# Design review: a minibinder for a DUF6894 protein

The target was a DUF6894 domain-containing protein from Alphaproteobacteria.

Target sequence: MPRYYFDIDDIEKRPDDEGEELEGLNAARIHAVTLSGELLKNFPDRFWSVGQWNVSCRDETGLILFVLHFFAQEAPAMGIPRGQAHERP

Starting binder sequence: STIYVIEYGDPFSLARGAARVAKVMSEETRKKMLEEFRKDFMELMKQYAERSPELAKLKDEILTKVESMSAEEFEKFLEEVAKISDEDVEKLLQ

Structure prediction before any mutation:
């Protein structure tokens, strides 16, 4: 089975030296989403303090297969609301 | 507060994701993100140029231009890349 590596980049880069044997790219995407959810659940204070995270999936040759980019945007208390895809600036 | 997530695995999906989130971000946040997008765009271009003869022909010119762009120029460049049709992207990525 192919092996996939999931690097986490928040405050410091944390390369994945072990990887996961998964059936293919679809399984790797599901794993990345699951990992991201666990990180958000277990370290919510860290996420908001850093402001962004990347979870990058690489193959055995080191090529990027995909990146999940998480961004935090604080809603302004007196400004335009954010976080909705309905074109509020 | 809002969390945004975009997913990309090639230069064209990066451009589309970047264009979508740029509409909802403050100018300061956008500038920081564009620098991260520039790094990823350049790495993805290099990766795909090794696999795609069509991109290999364009790589050096594109990387040279992108590296020297201002943040505003790079954002506009990504907006133009985001407009490339799915059919043309498929041909370029083979």
């Amino acid at each position: 089975m192919p092996r996939y590596y999931f690097d986490i980049d928040d405050i410091e880069k944390r390369p994945d030296d072990e990887g996961e044997e998964l059936e293919g790219l679809n399984a790797a995407r599901i794993h990345a989403v699951t990992l991201s959810g666990e990180l958000l659940k277990n370290f919510p204070d860290r996420f908001w303090s850093v402001g962004q995270w990347n979870v990058s999936c690489r193959d055995e040759t080191g090529l990027i297969l995909f990146v999940l980019h998480f961004f935090a945007q604080e809603a302004p208390a007196m400004g335009i609301p954010r976080g909705q895809a309905h074109e509020r600036p | 507060s809002t969390i945004y997530v975009i997913e990309y695995g090639d230069p064209f999906s990066l451009a589309r994701g970047a264009a979508r989130v740029a509409k909802v971000m403050s100018e300061e946040t956008r500038k920081k993100m564009l620098e991260e997008f520039r790094k990823d765009f350049m790495e993805l271009m290099k990766q795909y140029a090794e696999r795609s003869p069509e991109l290999a022909k364009l790589k050096d010119e594109i990387l040279t231009k992108v590296e020297s762009m201002s943040a505003e120029e790079f954002e506009k460049f990504l907006e133009e890349v985001a407009k490339i049709s799915d059919e043309d992207v498929e041909k370029l990525l083979q």

All structures were predicted, and every effect on binding was computed from them rather than measured.

## The second helix and the paired strand

Against the starting design, Q47F was predicted to lose on binding. Q47, in the binder's second helix, had rested against target L63 and I64 and hydrogen-bonded to the I64 backbone. A phenylalanine side chain cannot make that bond, which may explain the loss, though the mutant could not be placed reliably on the target. The start remained the working design.

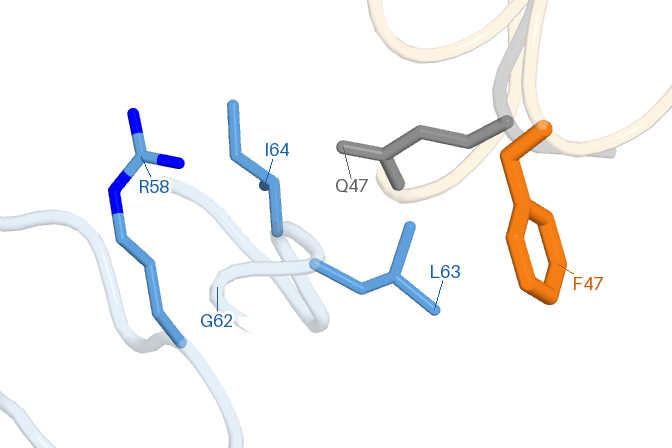
Q47F beside target L63 and I64, with the old side chain in gray, the new one in orange and target residues in blue. These views use one predicted model apiece and draw its polar contacts as dashes; the text goes by what most predictions agree on, which may be fewer bonds.

With V5S+Y8F, predicted binding was far poorer. Both positions lay in the binder's first strand, which paired with a target strand. V5 had touched target F70, while Y8 lay against target V67 and hydrogen-bonded to H69. No dependable complex emerged, and either the lost nonpolar surface or the missing hydroxyl could have been responsible.

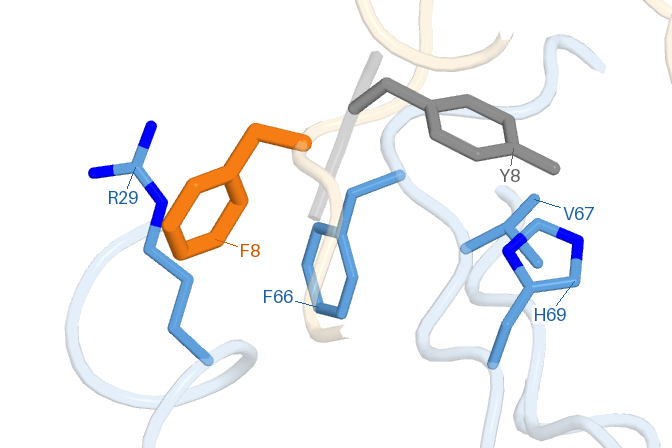
Y8F with target R29, F66, V67 and H69.

Carrying I3R+M33V, the binder was expected to be weaker than the working design. Strand residue I3 had met target F47 and W48, and M33 in the second helix had met target F71. A charge beside the former rings or a shorter reach toward the latter could have hurt, but the new contacts were unresolved.

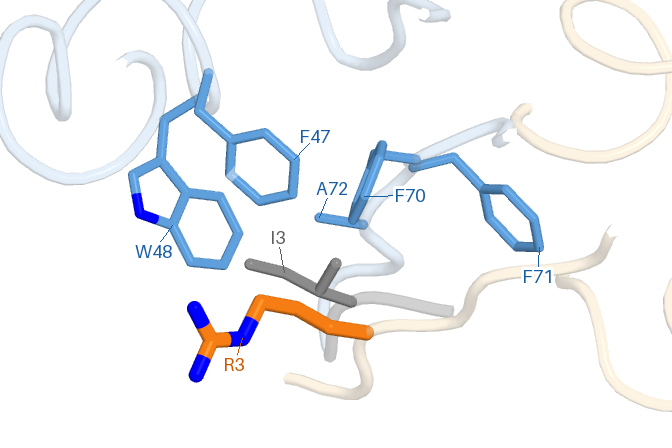
I3R with target F47, W48 and F70.

When V24N+E43D was examined, modelled binding was essentially unaffected, and the pair was not kept. In the binder's first helix, a glancing contact from V24 to target R82 gave way to a backbone hydrogen bond from N24 to target Q73. The shorter D43 lost the contact E43 had made with target I64, while binder K32 and E36 picked up target Q52. Gains and losses may have cancelled.

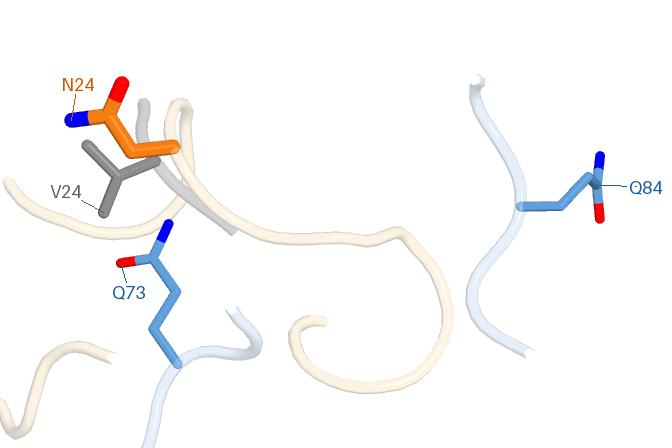
V24N with target Q73 and Q84.

## Along the paired strand

S1V+Y4L was evaluated for its effect on binding, and the prediction was unfavorable. The binder's terminal S1 had touched target W48, and Y4 had lain against target F71 and Q73 while pairing with the F71 backbone. Leucine may have replaced the broad ring poorly, but the mutant's placement was uncertain and neither change was isolated.

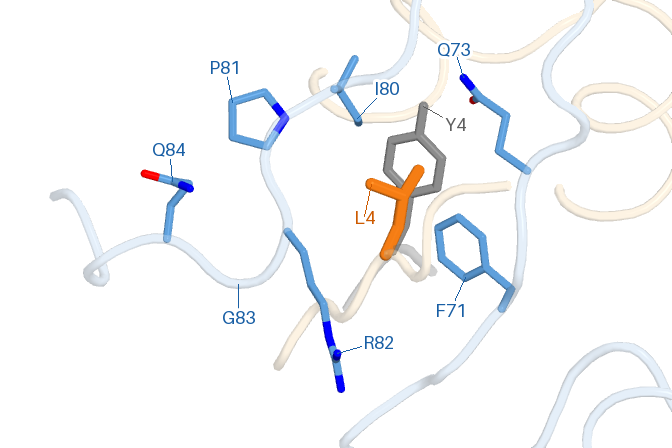
Y4L with target F71, Q73 and R82.

Against the working design, I3A+V5L lost on predicted binding and gave no trustworthy complex. Alanine removed most of the side chain that had met target F47 and W48, while leucine added bulk opposite target F70. Both are nonpolar, which suggested that shape mattered here as well as hydrophobicity.

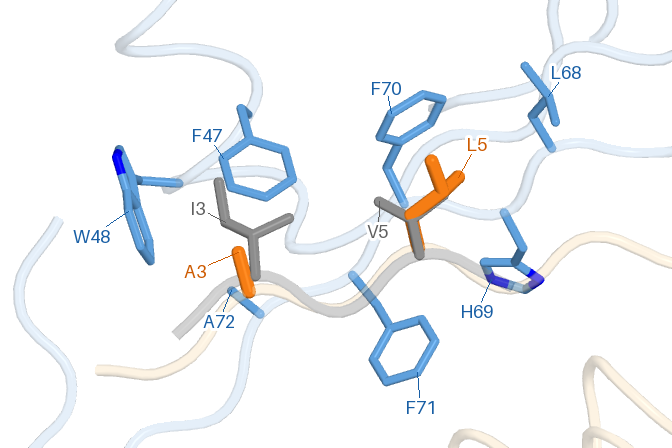
I3A+V5L with target F47, W48 and F70.

With Y8W+G9W, binding was expected to be poorer. Tryptophan removed the Y8 hydroxyl near target H69 and put a large ring at loop position 9, where glycine had only grazed target L65 and F66. Crowding at the strand's end was plausible, but the model was too uncertain to show it.

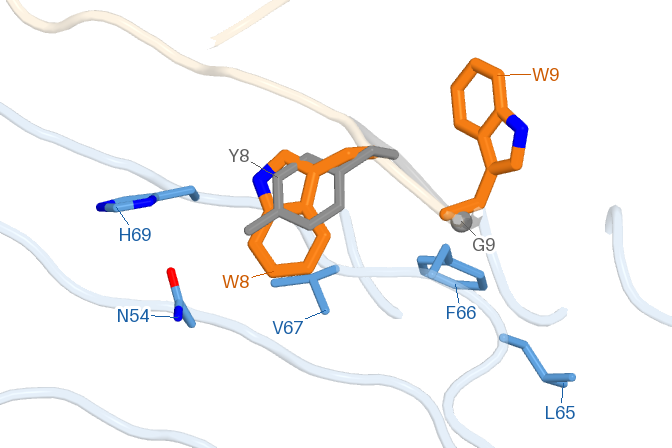
Y8W+G9W with target L65, F66, V67 and H69.

Carrying S1Y+I3L, the binder was predicted to be about as strong as the working design, which stayed in place. Y1 kept the contact with target W48 and spread onto A72, Q73 and E74. L3 kept target F47 but exchanged W48 for F70. The wider terminal contact may have offset a poorer fit at position 3, or both changes may have been neutral.

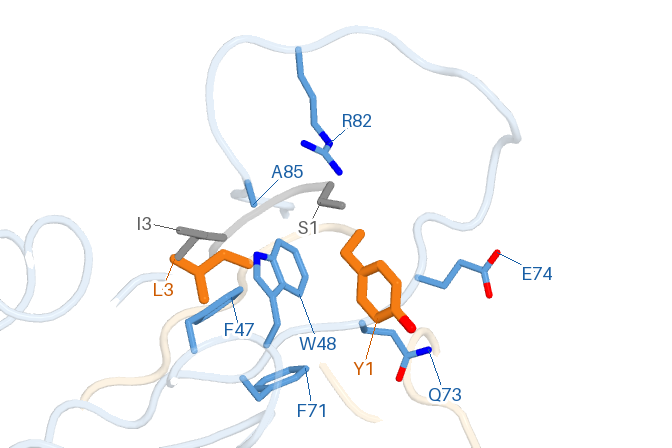
S1Y+I3L with target F47, W48, Q73 and E74.

For E7Q+Y8E, the computed verdict on binding was unfavorable. Glutamine removed the charge behind the salt bridge from binder E7 to target R29, and glutamate replaced the ring that had covered target V67 and H69. With no reliable structure of the complex, the two effects could not be separated.

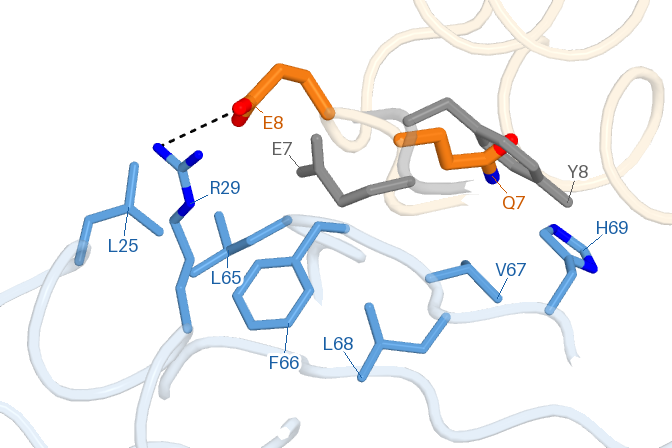
E7Q+Y8E with target R29, V67 and H69.

Y4Q+Y8F was evaluated next, and the binding prediction was strongly unfavorable, with no settled placement. The binder gave up its ring beside target F71 and Q73 and its hydroxyl near target H69. Both mutants containing Y8F fell sharply, which cast suspicion on the missing hydroxyl, although each carried a second change.

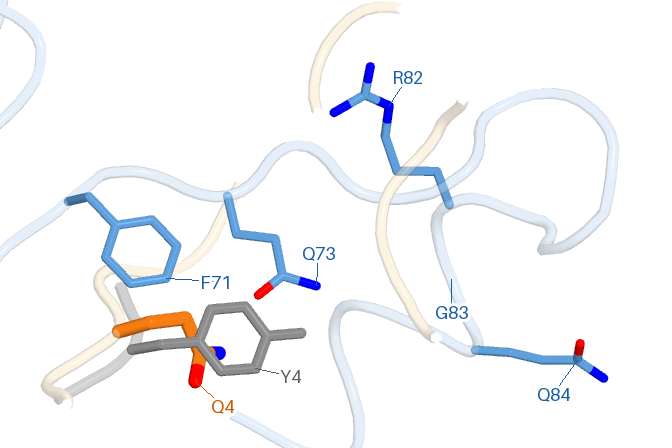
Y4Q with target F71, Q73 and R82.

## The helix and loops flanking the strand

Against the working design, Q47I was predicted to lose on binding, and its contacts could not be established. Like phenylalanine, isoleucine offered target L63 and I64 a nonpolar neighbor but no side-chain hydrogen bond. Losses with both shapes suggested that glutamine's bond to the I64 backbone was worth more than extra hydrophobic surface.

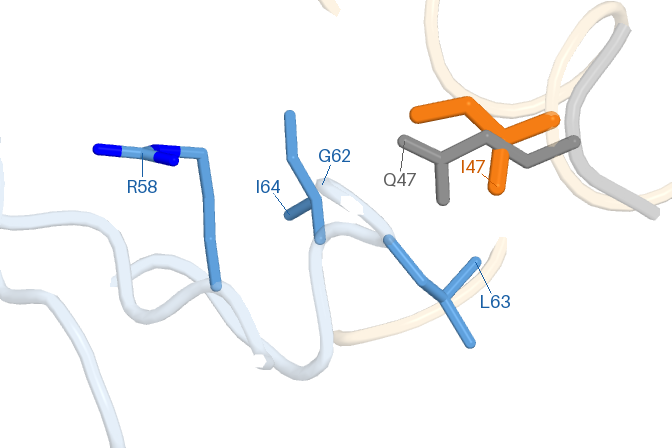
Q47I with target R58, G62, L63 and I64.

With V5Y+M33K, computed binding was poorer, and the binder found no convincing position. Tyrosine may have been too large for the space valine occupied against target F70. Lysine also brought a charge to where methionine had made a nonpolar contact with target F71.

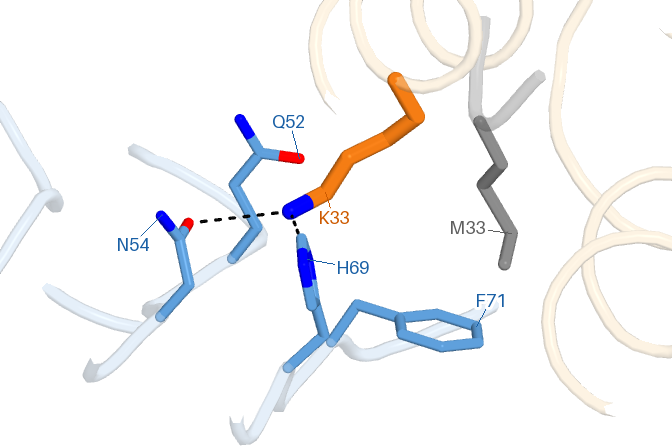
M33K with target Q52, N54, H69 and F71.

Carrying G9S+S26N, the binder was predicted to be far stronger, and this mutant became the working design. Both loop positions had previously only skimmed the target. S9 now sat against target F66, while N26 lay against target Q73 and made a backbone hydrogen bond to it. Binder D40 also gained a hydrogen bond to target N54. The pair may have secured both ends of the target strand, though neither change could be credited alone.

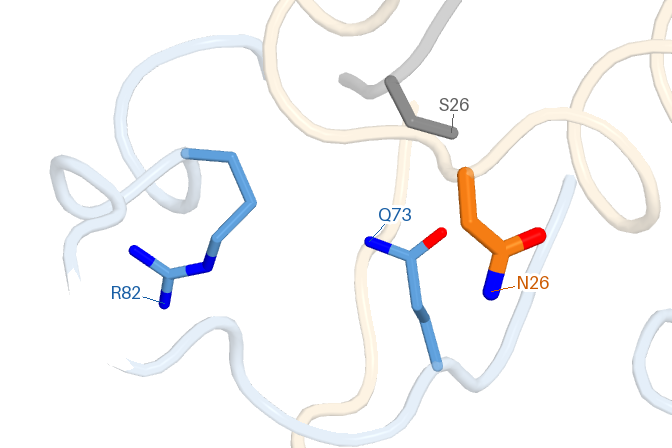
S26N with target Q73 and R82.

## The middle of the strand

When I6E+E7Y was examined, modelled binding was greatly diminished. E6 kept the backbone pairing with target H69 but brought a carboxylate near the ring of target F71. Y7 traded the salt bridge with target R29 for a hydrogen bond and touched F66 as well as L68. Partly burying a charge at position 6 was a plausible cost, though the tyrosine may have contributed.

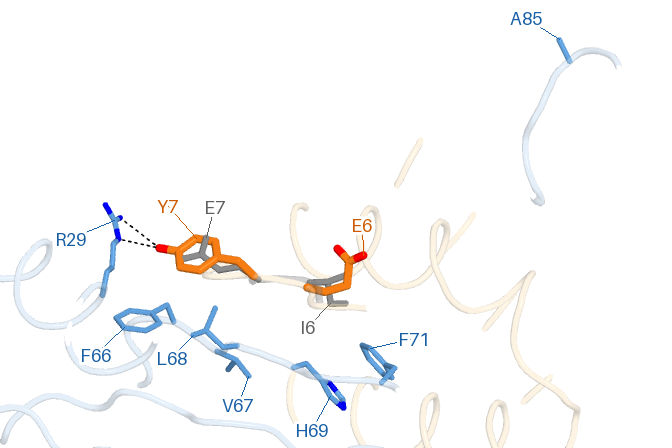
I6E+E7Y with target R29, F66, L68, H69 and F71.

E7A+V24E was evaluated for its effect on binding, and the prediction was favorable, so both changes were carried forward. A7 lost the salt bridge to target R29, and E24 lost the backbone hydrogen bond to target Q73 that V24 made in the working design. Binder I6 and F37 replaced Y4 and V21 against target F71, binder S1 bonded to the target A75 backbone, and binder D40 let go of target N54. The local losses did not explain the gain, which may have come from the binder settling differently.

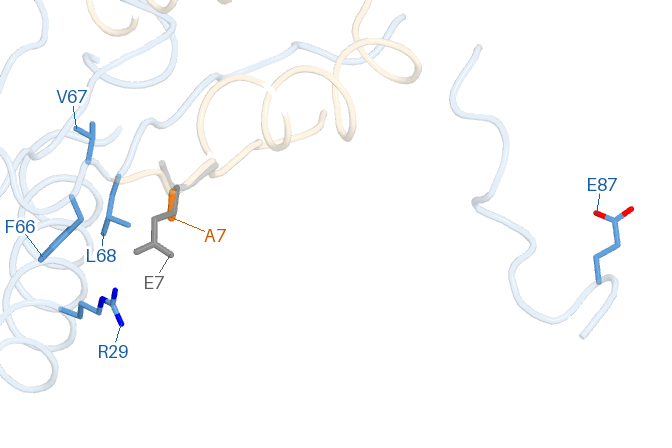
E7A with target R29, V67 and L68.

Against the new working design, V5F+M25L lost heavily on predicted binding. F5 still met target F70, and loop residue L25 reached target Q73 as well as F71. Elsewhere, binder S1 lost its bond to target A75, T29 its bond to target Q73, and Y4 its packing there. New contacts from binder Y4 and V21 to target F71, and from E24 to target Q73, did not compensate. The larger ring may have shifted the strand, but M25L could not be excluded.

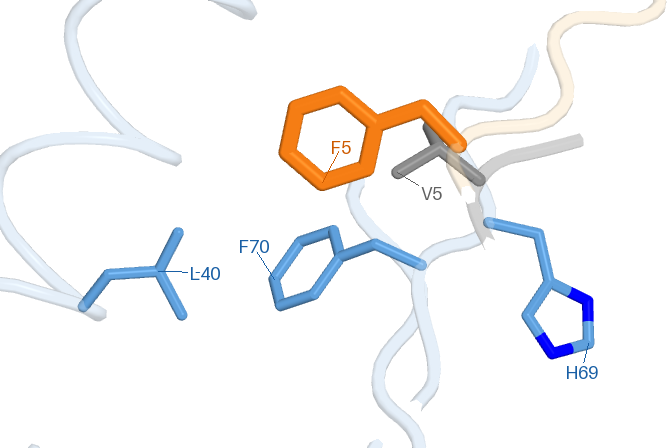
V5F with target L40, H69 and F70.

## The target face from V67 to Q73

With F37M, binding was expected to be comparable, and the change was not adopted. Methionine reached from the second helix to target H69 and F71, just as phenylalanine had. A sizeable nonpolar side chain seemed sufficient here, with or without a ring.

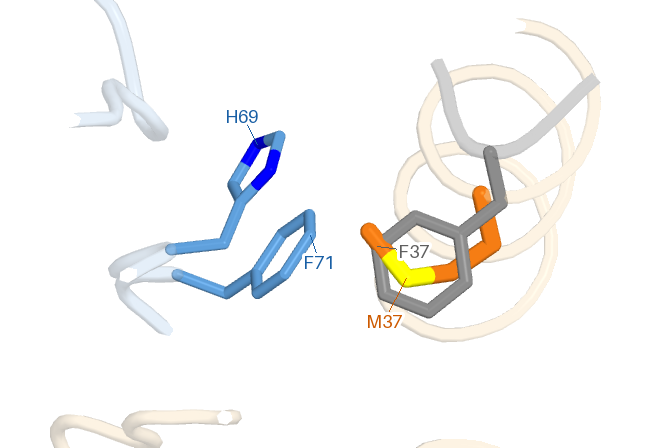
F37M with target H69 and F71.

Carrying Y4L alone, the binder was predicted to be far weaker than the working design. L4 kept the backbone pairing with target F71 and leaned on that residue, but lost the tyrosine's packing and hydrogen bond with target Q73. Binder T29 also left Q73, and S1 lost its bond to target A75, although E24 gained a backbone bond to Q73. The tyrosine appeared to organize this end of the interface.

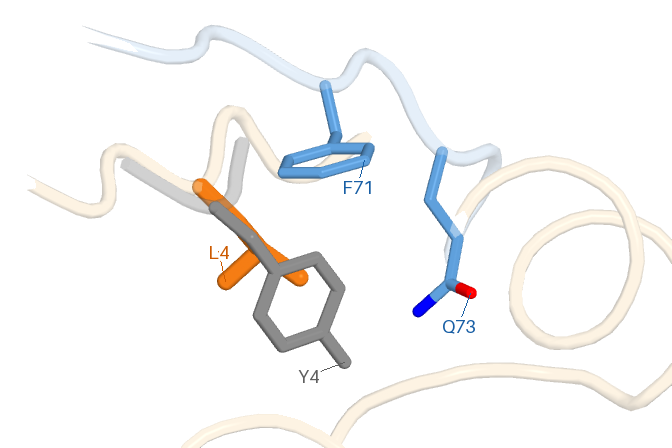
Y4L with target F71 and Q73.

When D40G was examined, modelled binding was enhanced, and the change was kept. D40, in the second helix, had only brushed target V67 and H69, and glycine made no lasting contact. Binder Y8 lost its packing against target H69, and T29 its hydrogen bond to target Q73, so the contacts did not explain the gain. Removing a poorly partnered charge may have outweighed glycine's usual cost in a helix.

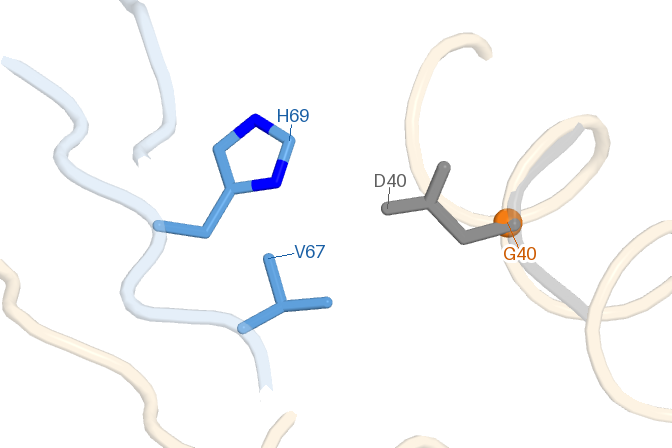
D40G with target V67 and H69.

## The interface as a whole

The best design carried E7A+G9S+V24E+S26N+D40G. It was predicted to bind far better than the start, and its interface was modelled with confidence.

Final binder sequence: STIYVIAYSDPFSLARGAARVAKEMNEETRKKMLEEFRKGFMELMKQYAERSPELAKLKDEILTKVESMSAEEFEKFLEEVAKISDEDVEKLLQ

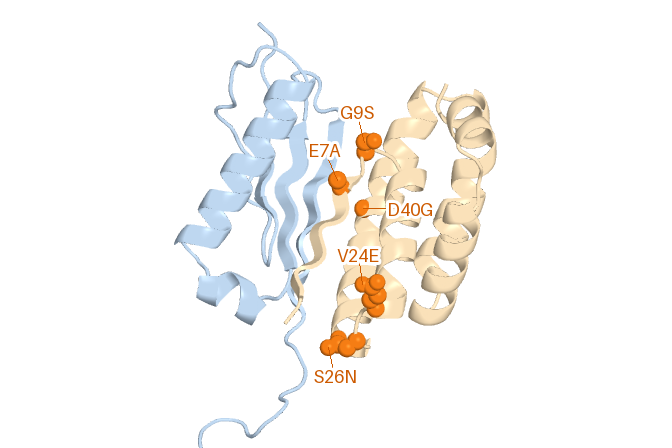
The final complex, with the target in pale blue, the binder in pale orange and side chains that differ from the start as orange spheres.

The predictions favored a binder strand whose positions 2, 4, 6 and 8 paired with the backbone of target Q73, F71, H69 and V67. On one face, they favored medium or small aliphatic side chains, with I3 against target F47 and W48 and V5 against target F70. On the other, they favored tyrosine at 4 for target Q73, nonpolar I6 for target F71, and tyrosine at 8 for target V67 and H69. Of these positions, only Y4 was tested alone.

Around the strand, the favored design kept nonpolar side chains at binder 25, 33 and 37 over target F71, and glutamine at 47 bonded to the target I64 backbone. It also had small polar loop residues, S9 and N26, at target F66 and Q73. The salt bridge to target R29 was dispensable, and glycine was preferred to aspartate at binder 40. The predictions argued against leucine at 4 and hydrophobic replacements at 47 and, less directly, against charges at 3, 6, 8 or 33, extra bulk at 5, a large ring at 9 and loss of the hydroxyl at 8.